# Building a minibinder against ribosomal protein uL18

This site on large ribosomal subunit protein uL18 poses a problem of mixed chemistry. Arginines and lysines surround exposed aromatic rings and polar loops, so a binder must cover nonpolar surface while replacing the hydrogen bonds of the water it displaces. Nothing here has been assayed: all structures and effects on binding are model predictions.

The target sequence is: MITKVDRNAVRKKRHARIRKKIFGTTERPRLSVFRSNKHIYAQIIDDTKSATIVSASTLDKEFGLDSTNNIEAAKKVGELVAKRALEKGIKQVVFDRGGYLYHGRVKALADAAREAGLEF

The starting binder, an acidic loop followed by two helices, is: QEEEDDDDEPKTVEELLVRGDNIAEFFRRVMREEGAKNPPLIKIVLEIMAEFLERAIEVLAAAQ

A model of the two together, with the target as the first chain:
Amino acid sequence: MITKVDRNAVRKKRHARIRKKIFGTTERPRLSVFRSNKHIYAQIIDDTKSATIVSASTLDKEFGLDSTNNIEAAKKVGELVAKRALEKGIKQVVFDRGGYLYHGRVKALADAAREAGLEF
Amino acid sequence: QEEEDDDDEPKTVEELLVRGDNIAEFFRRVMREEGAKNPPLIKIVLEIMAEFLERAIEVLAAAQ
């Protein structure tokens, strides 16, 4: 005999979290952004494989700017991640703002990635 | 006069849970795959986690 109460509560809670998550496929992976007060990080993820395909950050040697926490830094990271994705044949992504608002550094990163050739 | 009003900062327990879940996924991914190849990424993850934890303490204190 299996009790139903705990399983129903767990399933409902997990389902609600899944509804809020953006999912990237191999054909259209997820461009995810994270930031701190000091740094910006972007990654492109194939969620079907739980694997990062490419990434870029303000710590990359190719980043090349003195400041790491402003709009210019966000644009550079967006450009880098987009170029690396295109080199691997990825043109289409789904953008995941990760609970951040779509403005400031997050928006600047996304805009630069689009200008570099990613479609989303 | 404060100009540090960051609209992106979690303000409720619900927002903490959403942001925390996303940060936890990021941390697990870095530790599993990218951290070994690029150890400085661990520093970024820790900075993000530290900032989140400081904010979480403030939000939870206000909820008492």
């Amino acid at each position: 005999m299996i009790t139903k109460v705990d399983r129903n509560a767990v399933r409902k809670k997990r389902h609600a979290r899944i509804r809020k998550k953006i999912f990237g496929t191999t054909e259209r992976p997820r461009l995810s952004v994270f930031r701190s007060n000091k740094h910006i990080y972007a990654q492109i993820i194939d969620d079907t494989k739980s694997a990062t395909i490419v990434s870029a950050s303000t710590l990359d040697k190719e980043f090349g700017l003195d400041s790491t926490n402003n709009i210019e830094a966000a644009k550079k990271v967006g450009e880098l991640v987009a170029k690396r994705a295109l080199e691997k044949g990825i043109k289409q992504v789904v953008f995941d703002r990760g609970g951040y608002l779509y403005h400031g550094r997050v928006k600047a990163l996304a805009d630069a990635a689009r200008e570099a050739g990613l479609e989303f | 006069q404060e100009e540090e009003d960051d609209d992106d900062e979690p303000k409720t327990v619900e927002e903490l849970l959403v942001r925390g879940d996303n940060i936890a996924e990021f941390f697990r991914r870095v530790m599993r795959e990218e951290g070994a190849k690029n150890p400085p990424l661990i520093k970024i993850v820790l900075e993000i986690m530290a900032e989140f934890l400081e904010r979480a303490i403030e939000v939870l204190a206000a909820a008492q």

Each step makes several changes to the binder and is compared with the current lead, the best design so far. The residues that a binder position touches are always the target's unless stated otherwise.

## Helix 2 and the N-terminal loop

Step 1 makes D7E, E15Q and I44L. Loop residue D7 grazes target L101 and H103, E15 in helix 1 has no steady partner, and I44 in helix 2 rests against H39 and L59. With these changes, predicted affinity rises, and the variant becomes the current lead. L44 also reaches Y41, perhaps because leucine branches farther from the backbone. Binder E33 takes over from binder E34 at target T52, another possible contribution.

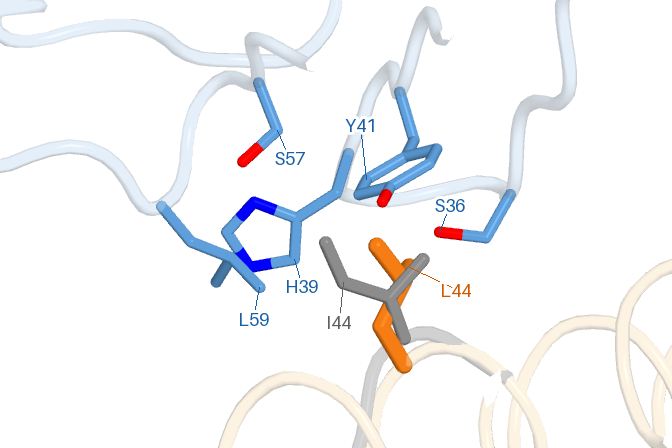
I44L near target H39, Y41 and L59, with the old side chain gray, the new one orange and target residues blue. In every panel, a dashed line is a polar contact in that particular model; some don't hold up in repeat predictions, and the text doesn't count them.

Step 2 makes Q1H and E9L in the loop and A61R in helix 2, none of which starts with a steady contact. Predicted affinity is higher, so all three carry forward. L9 now lies against target R35, while binder D5 gains contacts with R35 and R105. Arginine has a hydrocarbon stem, and covering it may help seat the loop.

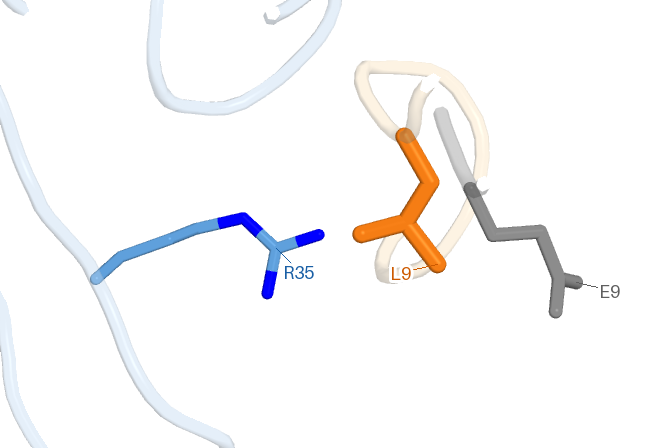
E9L beside target R35.

Step 3 combines L9R, E47Q and E51F. L9 leans on target R35; in helix 2, E47 hydrogen-bonds to S36 and E51 to N37. The variant is expected to associate far less readily than the current lead. No reliable pose emerges, but arginine could repel R35, and phenylalanine cannot replace the bonds to N37.

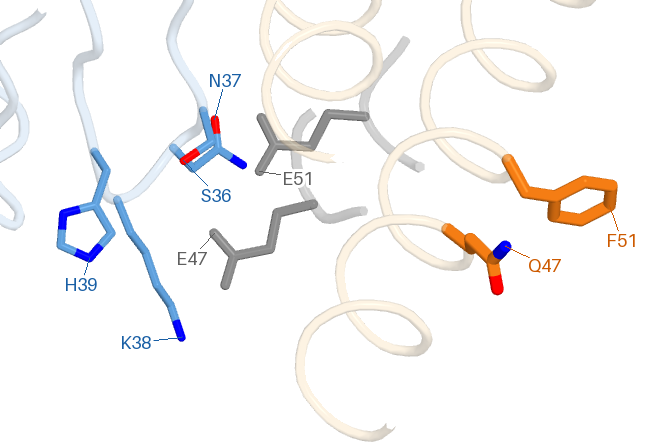
E51F and E47Q overlaid on the earlier pose, near target S36, N37 and K38.

Step 4 tries D5Q, D8L, P10H and E51L. D5 and D8 form salt bridges with target R105 and R35 respectively, P10 brushes G99, and E51 bonds to N37. The modeled complex suggests much looser binding. The binder has no dependable placement, plausibly because three engaged carboxylates vanish together.

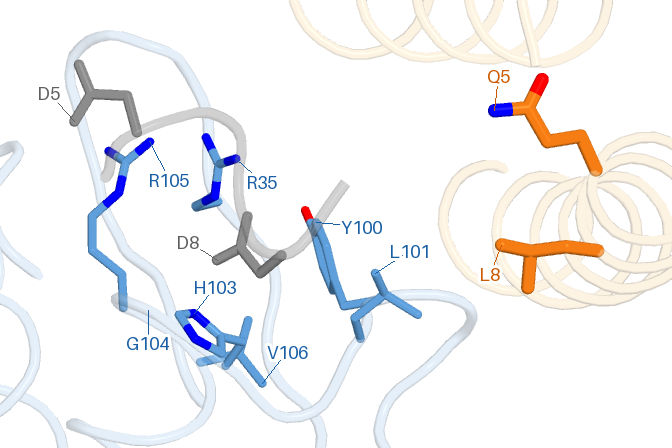
D8L and D5Q overlaid on the earlier pose, near target R35, L101 and R105.

## Where the helices meet the target's strands

Step 5 makes E25L, E33Y and L44I. In helix 1, E25 pairs with target R30 and E33 hydrogen-bonds to T52; L44 touches H39, Y41 and L59. Affinity will probably drop sharply. The pose shifts, and L25 and Y33 find no steady partners. I44 keeps all three neighbors, so the lost polar contacts are the likelier cause.

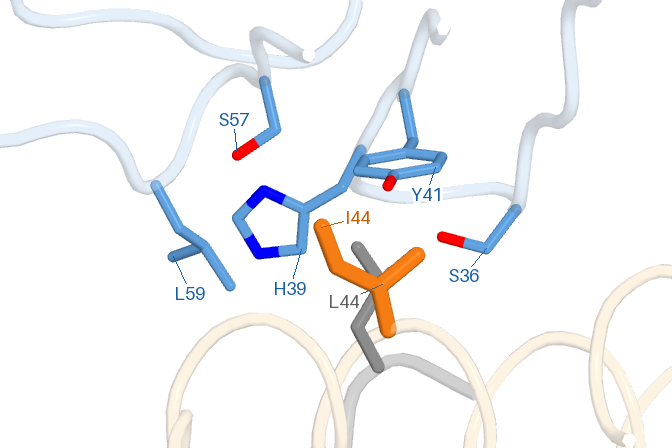
L44I among target H39, Y41 and L59.

Step 6 makes E25D, E33R and E51R, replacing the glutamates at target R30, T52 and N37. Computed affinity is far below that of the current lead. The pose is uncertain, though two charge reversals facing a basic target offer a reasonable explanation.

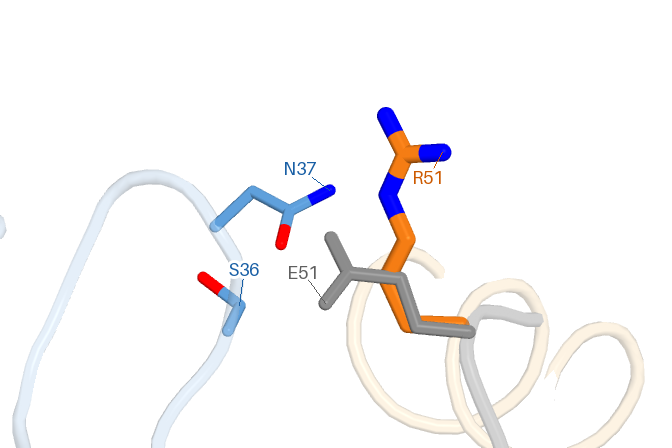
E51R overlaid on the earlier pose, near target S36 and N37.

Step 7 brings D21E, A24R and V45A. Binder D21 in helix 1 forms a salt bridge with target K21, while A24 and V45 have no steady contacts. The variant is predicted to associate about as readily, and the current lead stays. E21 keeps the bridge, suggesting that flexible lysine accommodates either acid.

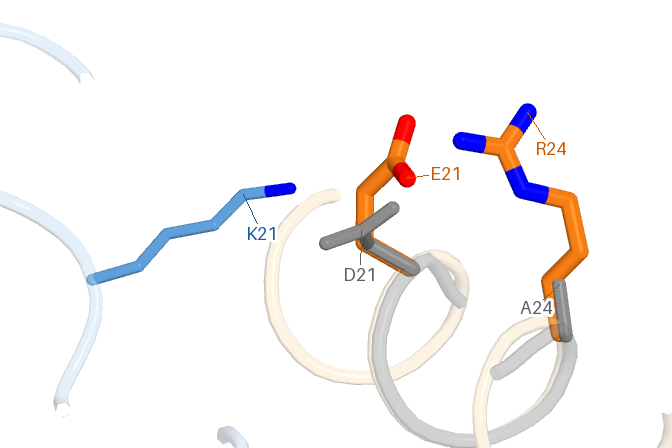
D21E and A24R with target K21.

Step 8 combines D5E, Q15F, L17W and F26Y. D5 holds target R35 and R105. In helix 1, Q15 skims G99 and L101, L17 has no steady partner, and F26 sits against F34, Y41 and Q43. Modeling indicates much weaker binding. With no trustworthy pose, the cause is unresolved; a longer acid might misalign the loop, or the added bulk might crowd helix 1.

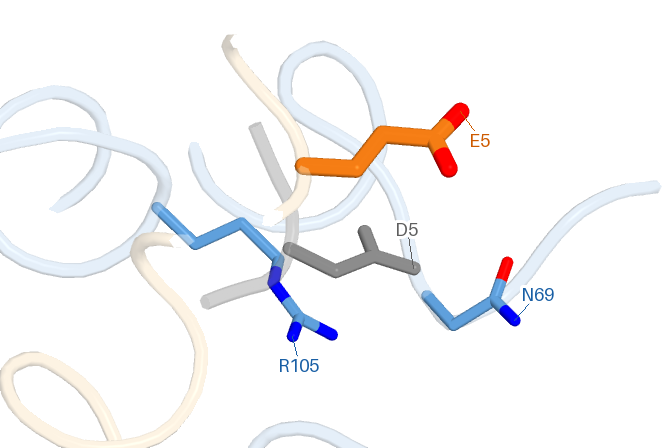
D5E overlaid on the earlier pose, near target N69 and R105.

## Around target R35 and Y100

Step 9 makes H1R, R19L and E47Q. H1 has no steady contact, R19 in helix 1 lies against target G99 and Y100, and E47 bonds to S36. Predicted affinity stays about level, and the current lead is kept. L19 and Q47 preserve those contacts, so neither original charge seems essential here. This also points suspicion in step 3 toward L9R and E51F.

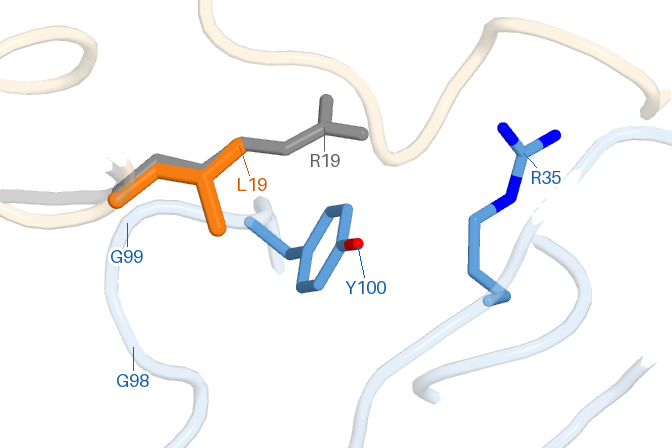
R19L near target G99 and Y100.

Step 10 tries E3H, L9E, L17M and E54P. Only L9 has a steady partner, target R35. The variant's computed affinity is lower. E9 scarcely reaches R35, and binder D5 loses its backbone bond there, consistent with leucine helping to organize the loop. Proline may also disturb helix 2.

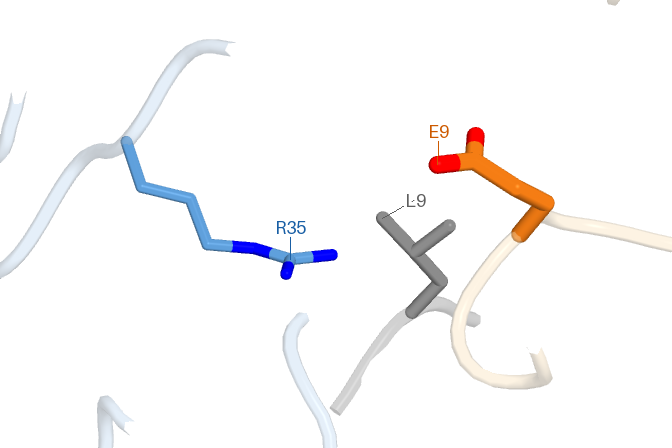
L9E beside target R35.

Step 11 makes E7Y, D21S and F26M, where the old residues touch target H103, K21 and the F34, Y41 and Q43 patch respectively. Association is expected to be about as favorable, leaving the current lead in place. Y7 only grazes L101, S21 hydrogen-bonds to K21, and M26 still covers both rings. A polar group at 21 and a sizable nonpolar one at 26 may suffice.

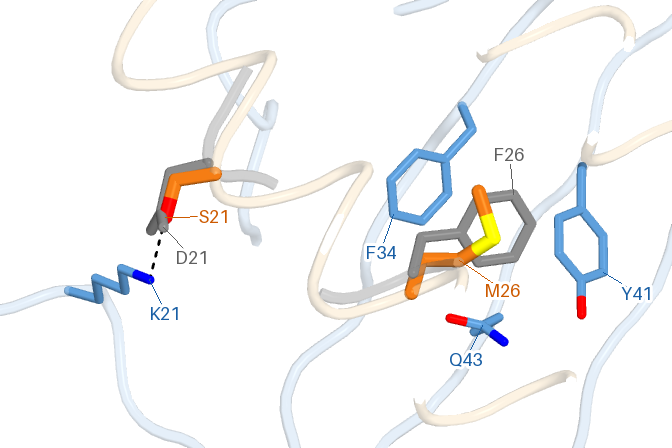
F26M and D21S with target K21, F34, Y41 and Q43.

Step 12 combines D8N, L9I, I48E and E51Y. D8 and L9 engage target R35, I48 in helix 2 covers R35 and S36, and E51 bonds to N37. The modeled complex suggests a large loss of affinity. N8 lies against Y100 and L101, E48 against F34 and S36, and I9 and Y51 lack steady partners. Giving up these contacts with R35 and N37 together probably explains it.

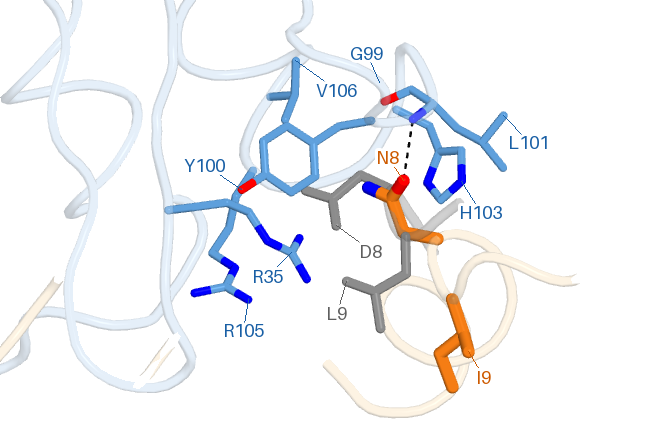
D8N and L9I near target R35, Y100 and L101.

## The patch at target H39, Y41 and L59

Step 13 makes L9E, Q15E, E25D and L44A. L9 touches target R35, Q15 brushes G99 and L101, E25 pairs with R30, and L44 spans this patch. Affinity will probably fall steeply. E9 bridges to R35, but A44 retains only Y41, and D25 pairs with K21 instead of R30. Both shortened side chains seem to lack the necessary reach.

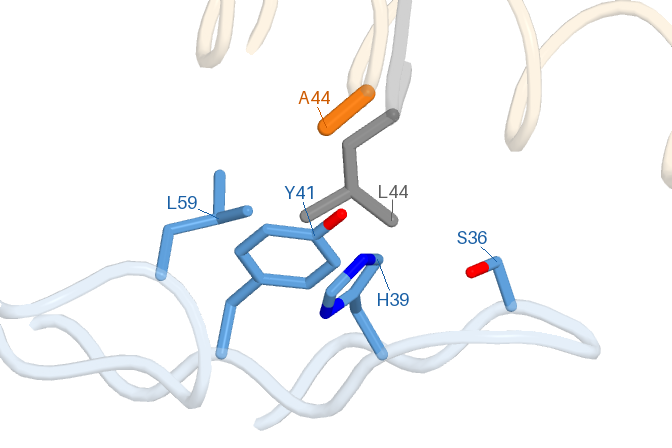
L44A near target H39, Y41 and L59.

Step 14 makes L9E, V18A and L44F. L9 and L44 sit as before, and V18 in helix 1 covers target G98 and G99. Predicted affinity is below that of the current lead. F44 adds F34, R35 and S36 to its neighbors and E9 bridges to R35, yet A18 loses contact and binder D5 releases R35 and R105. New contacts apparently need not repay those surrendered.

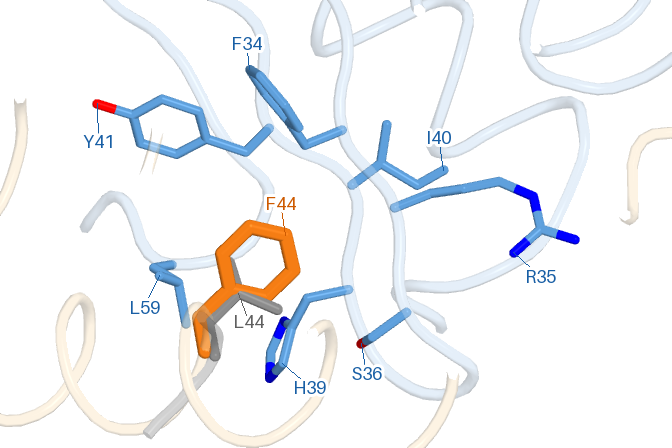
L44F among target F34, R35, S36, H39, Y41 and L59.

## The charged contacts of the loop and helix 1

Step 15 tries D5E, E7D and R29Y. D5 holds target R35 and R105, and E7 rests on H103. R29 in helix 1 bonds to Q43 and T52 and touches I45, close to the like charge of R30. The variant is expected to associate much less readily. Y29 finds S50 and D47, but E5 and D7 lose their partners. Any relief of repulsion seems outweighed, perhaps by the loosened loop.

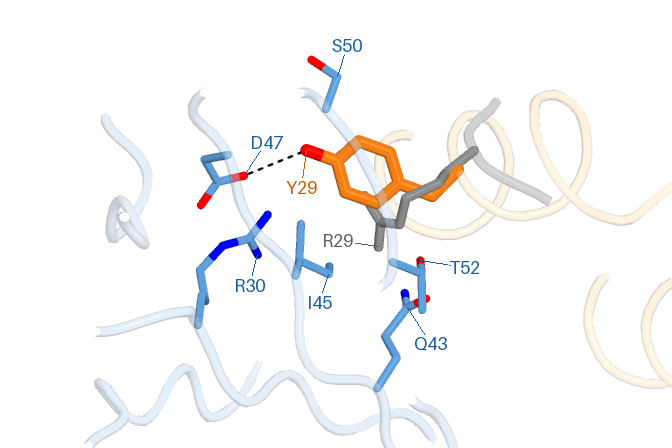
R29Y near target R30, Q43, I45, D47 and S50.

Step 16 makes E2H, L16V, D21E and E54A. Only D21 has a steady contact, its salt bridge to target K21. The modeled complex suggests tighter binding, and this becomes the current lead. E21 both pairs with K21 and lies against it. However, D21E brought no evident gain in step 7, and the other three positions remain out of contact, so the contacts do not fully explain this result.

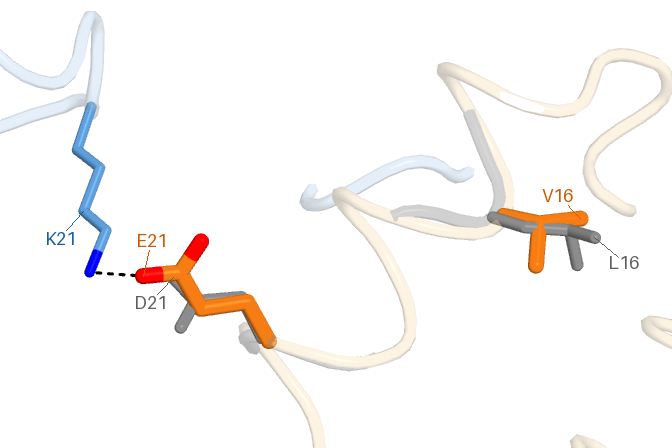
D21E and L16V with target K21.

Step 17 combines D6W, R19M, E33D and E47K. In the current lead, D6 bridges target R35 and R105, R19 touches F34 and bonds to G98 and Y100, E33 bonds to T52, and E47 engages S36 and K38. Predicted affinity falls greatly. W6 and D33 barely reach their partners, K47 merely rests on S36, and M19 lies against G99 and Y100. Since R19L was tolerated earlier, the changes to the acids are the stronger suspects.

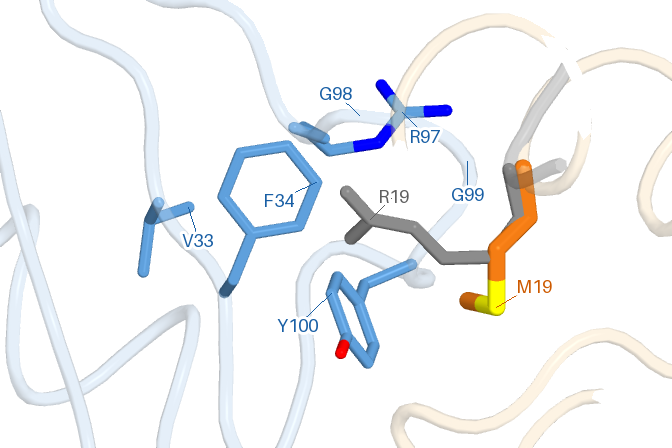
R19M near target F34, G98, G99 and Y100.

Step 18 makes E7F, E21L and E33D, whose original residues contact target H103, K21 and T52 respectively. Computed affinity is far lower. F7 grazes R105, L21 touches the target's R19 instead of K21, and D33 again loses the bonds to T52. Binder D6 also loses both salt bridges. E7Y was tolerated, so aromatic character at 7 is unlikely to be the whole explanation.

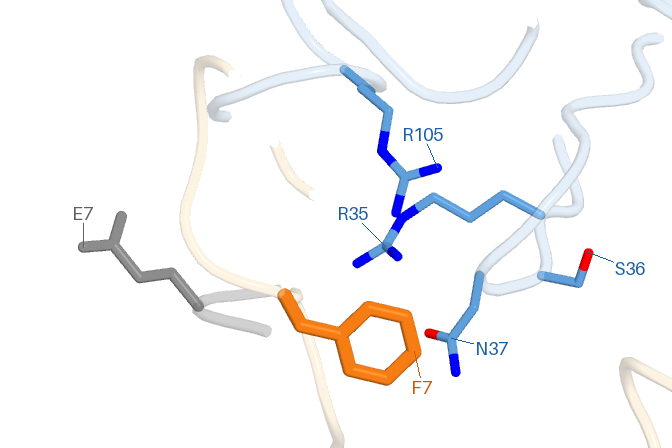
E7F near target R35 and R105, with the old binder overlaid on the new pose.

## What uL18 wants from a binder

The best design comes from step 16 and carries the changes of steps 1, 2 and 16. It has a confidently modeled interface and is predicted to bind far better than the start.

Its sequence is: HHEEDDEDLPKTVEQVLVRGENIAEFFRRVMREEGAKNPPLIKLVLEIMAEFLARAIEVLRAAQ

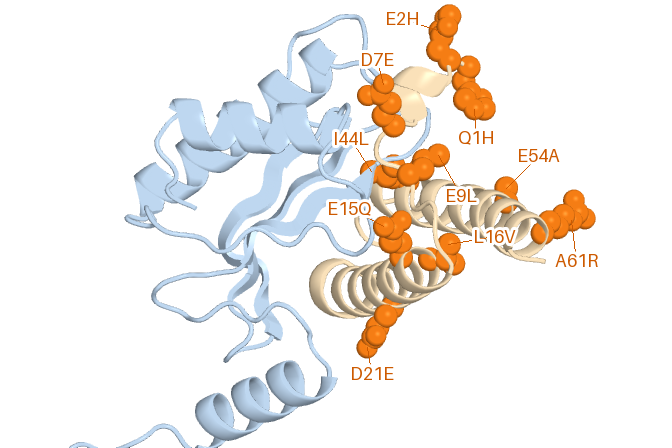
The final complex, with the target pale blue, the binder pale orange and side chains that differ from the start as orange spheres.

Because changes came in groups, each preference is an inference. The predictions favor an acidic loop, with binder D5, D6 and D8 around target R35 and R105, and L9 against R35. They also favor glutamates at binder positions 25, 33 and 51, facing target R30, T52 and N37; every variant altering one of these fares much worse.

Between the polar anchors, the predictions favor leucine at 44 against target H39, Y41 and L59, phenylalanine or methionine at 26 over F34 and Y41, and retaining binder V18 and I48. Position 21 suits an acid or serine that can engage target K21, while 19 tolerates leucine and 47 glutamine.

The changes to avoid are shortening the glutamates at 25 and 33, lengthening D5, reversing acidic charges at the interface, and trading polar anchors for hydrophobic bulk.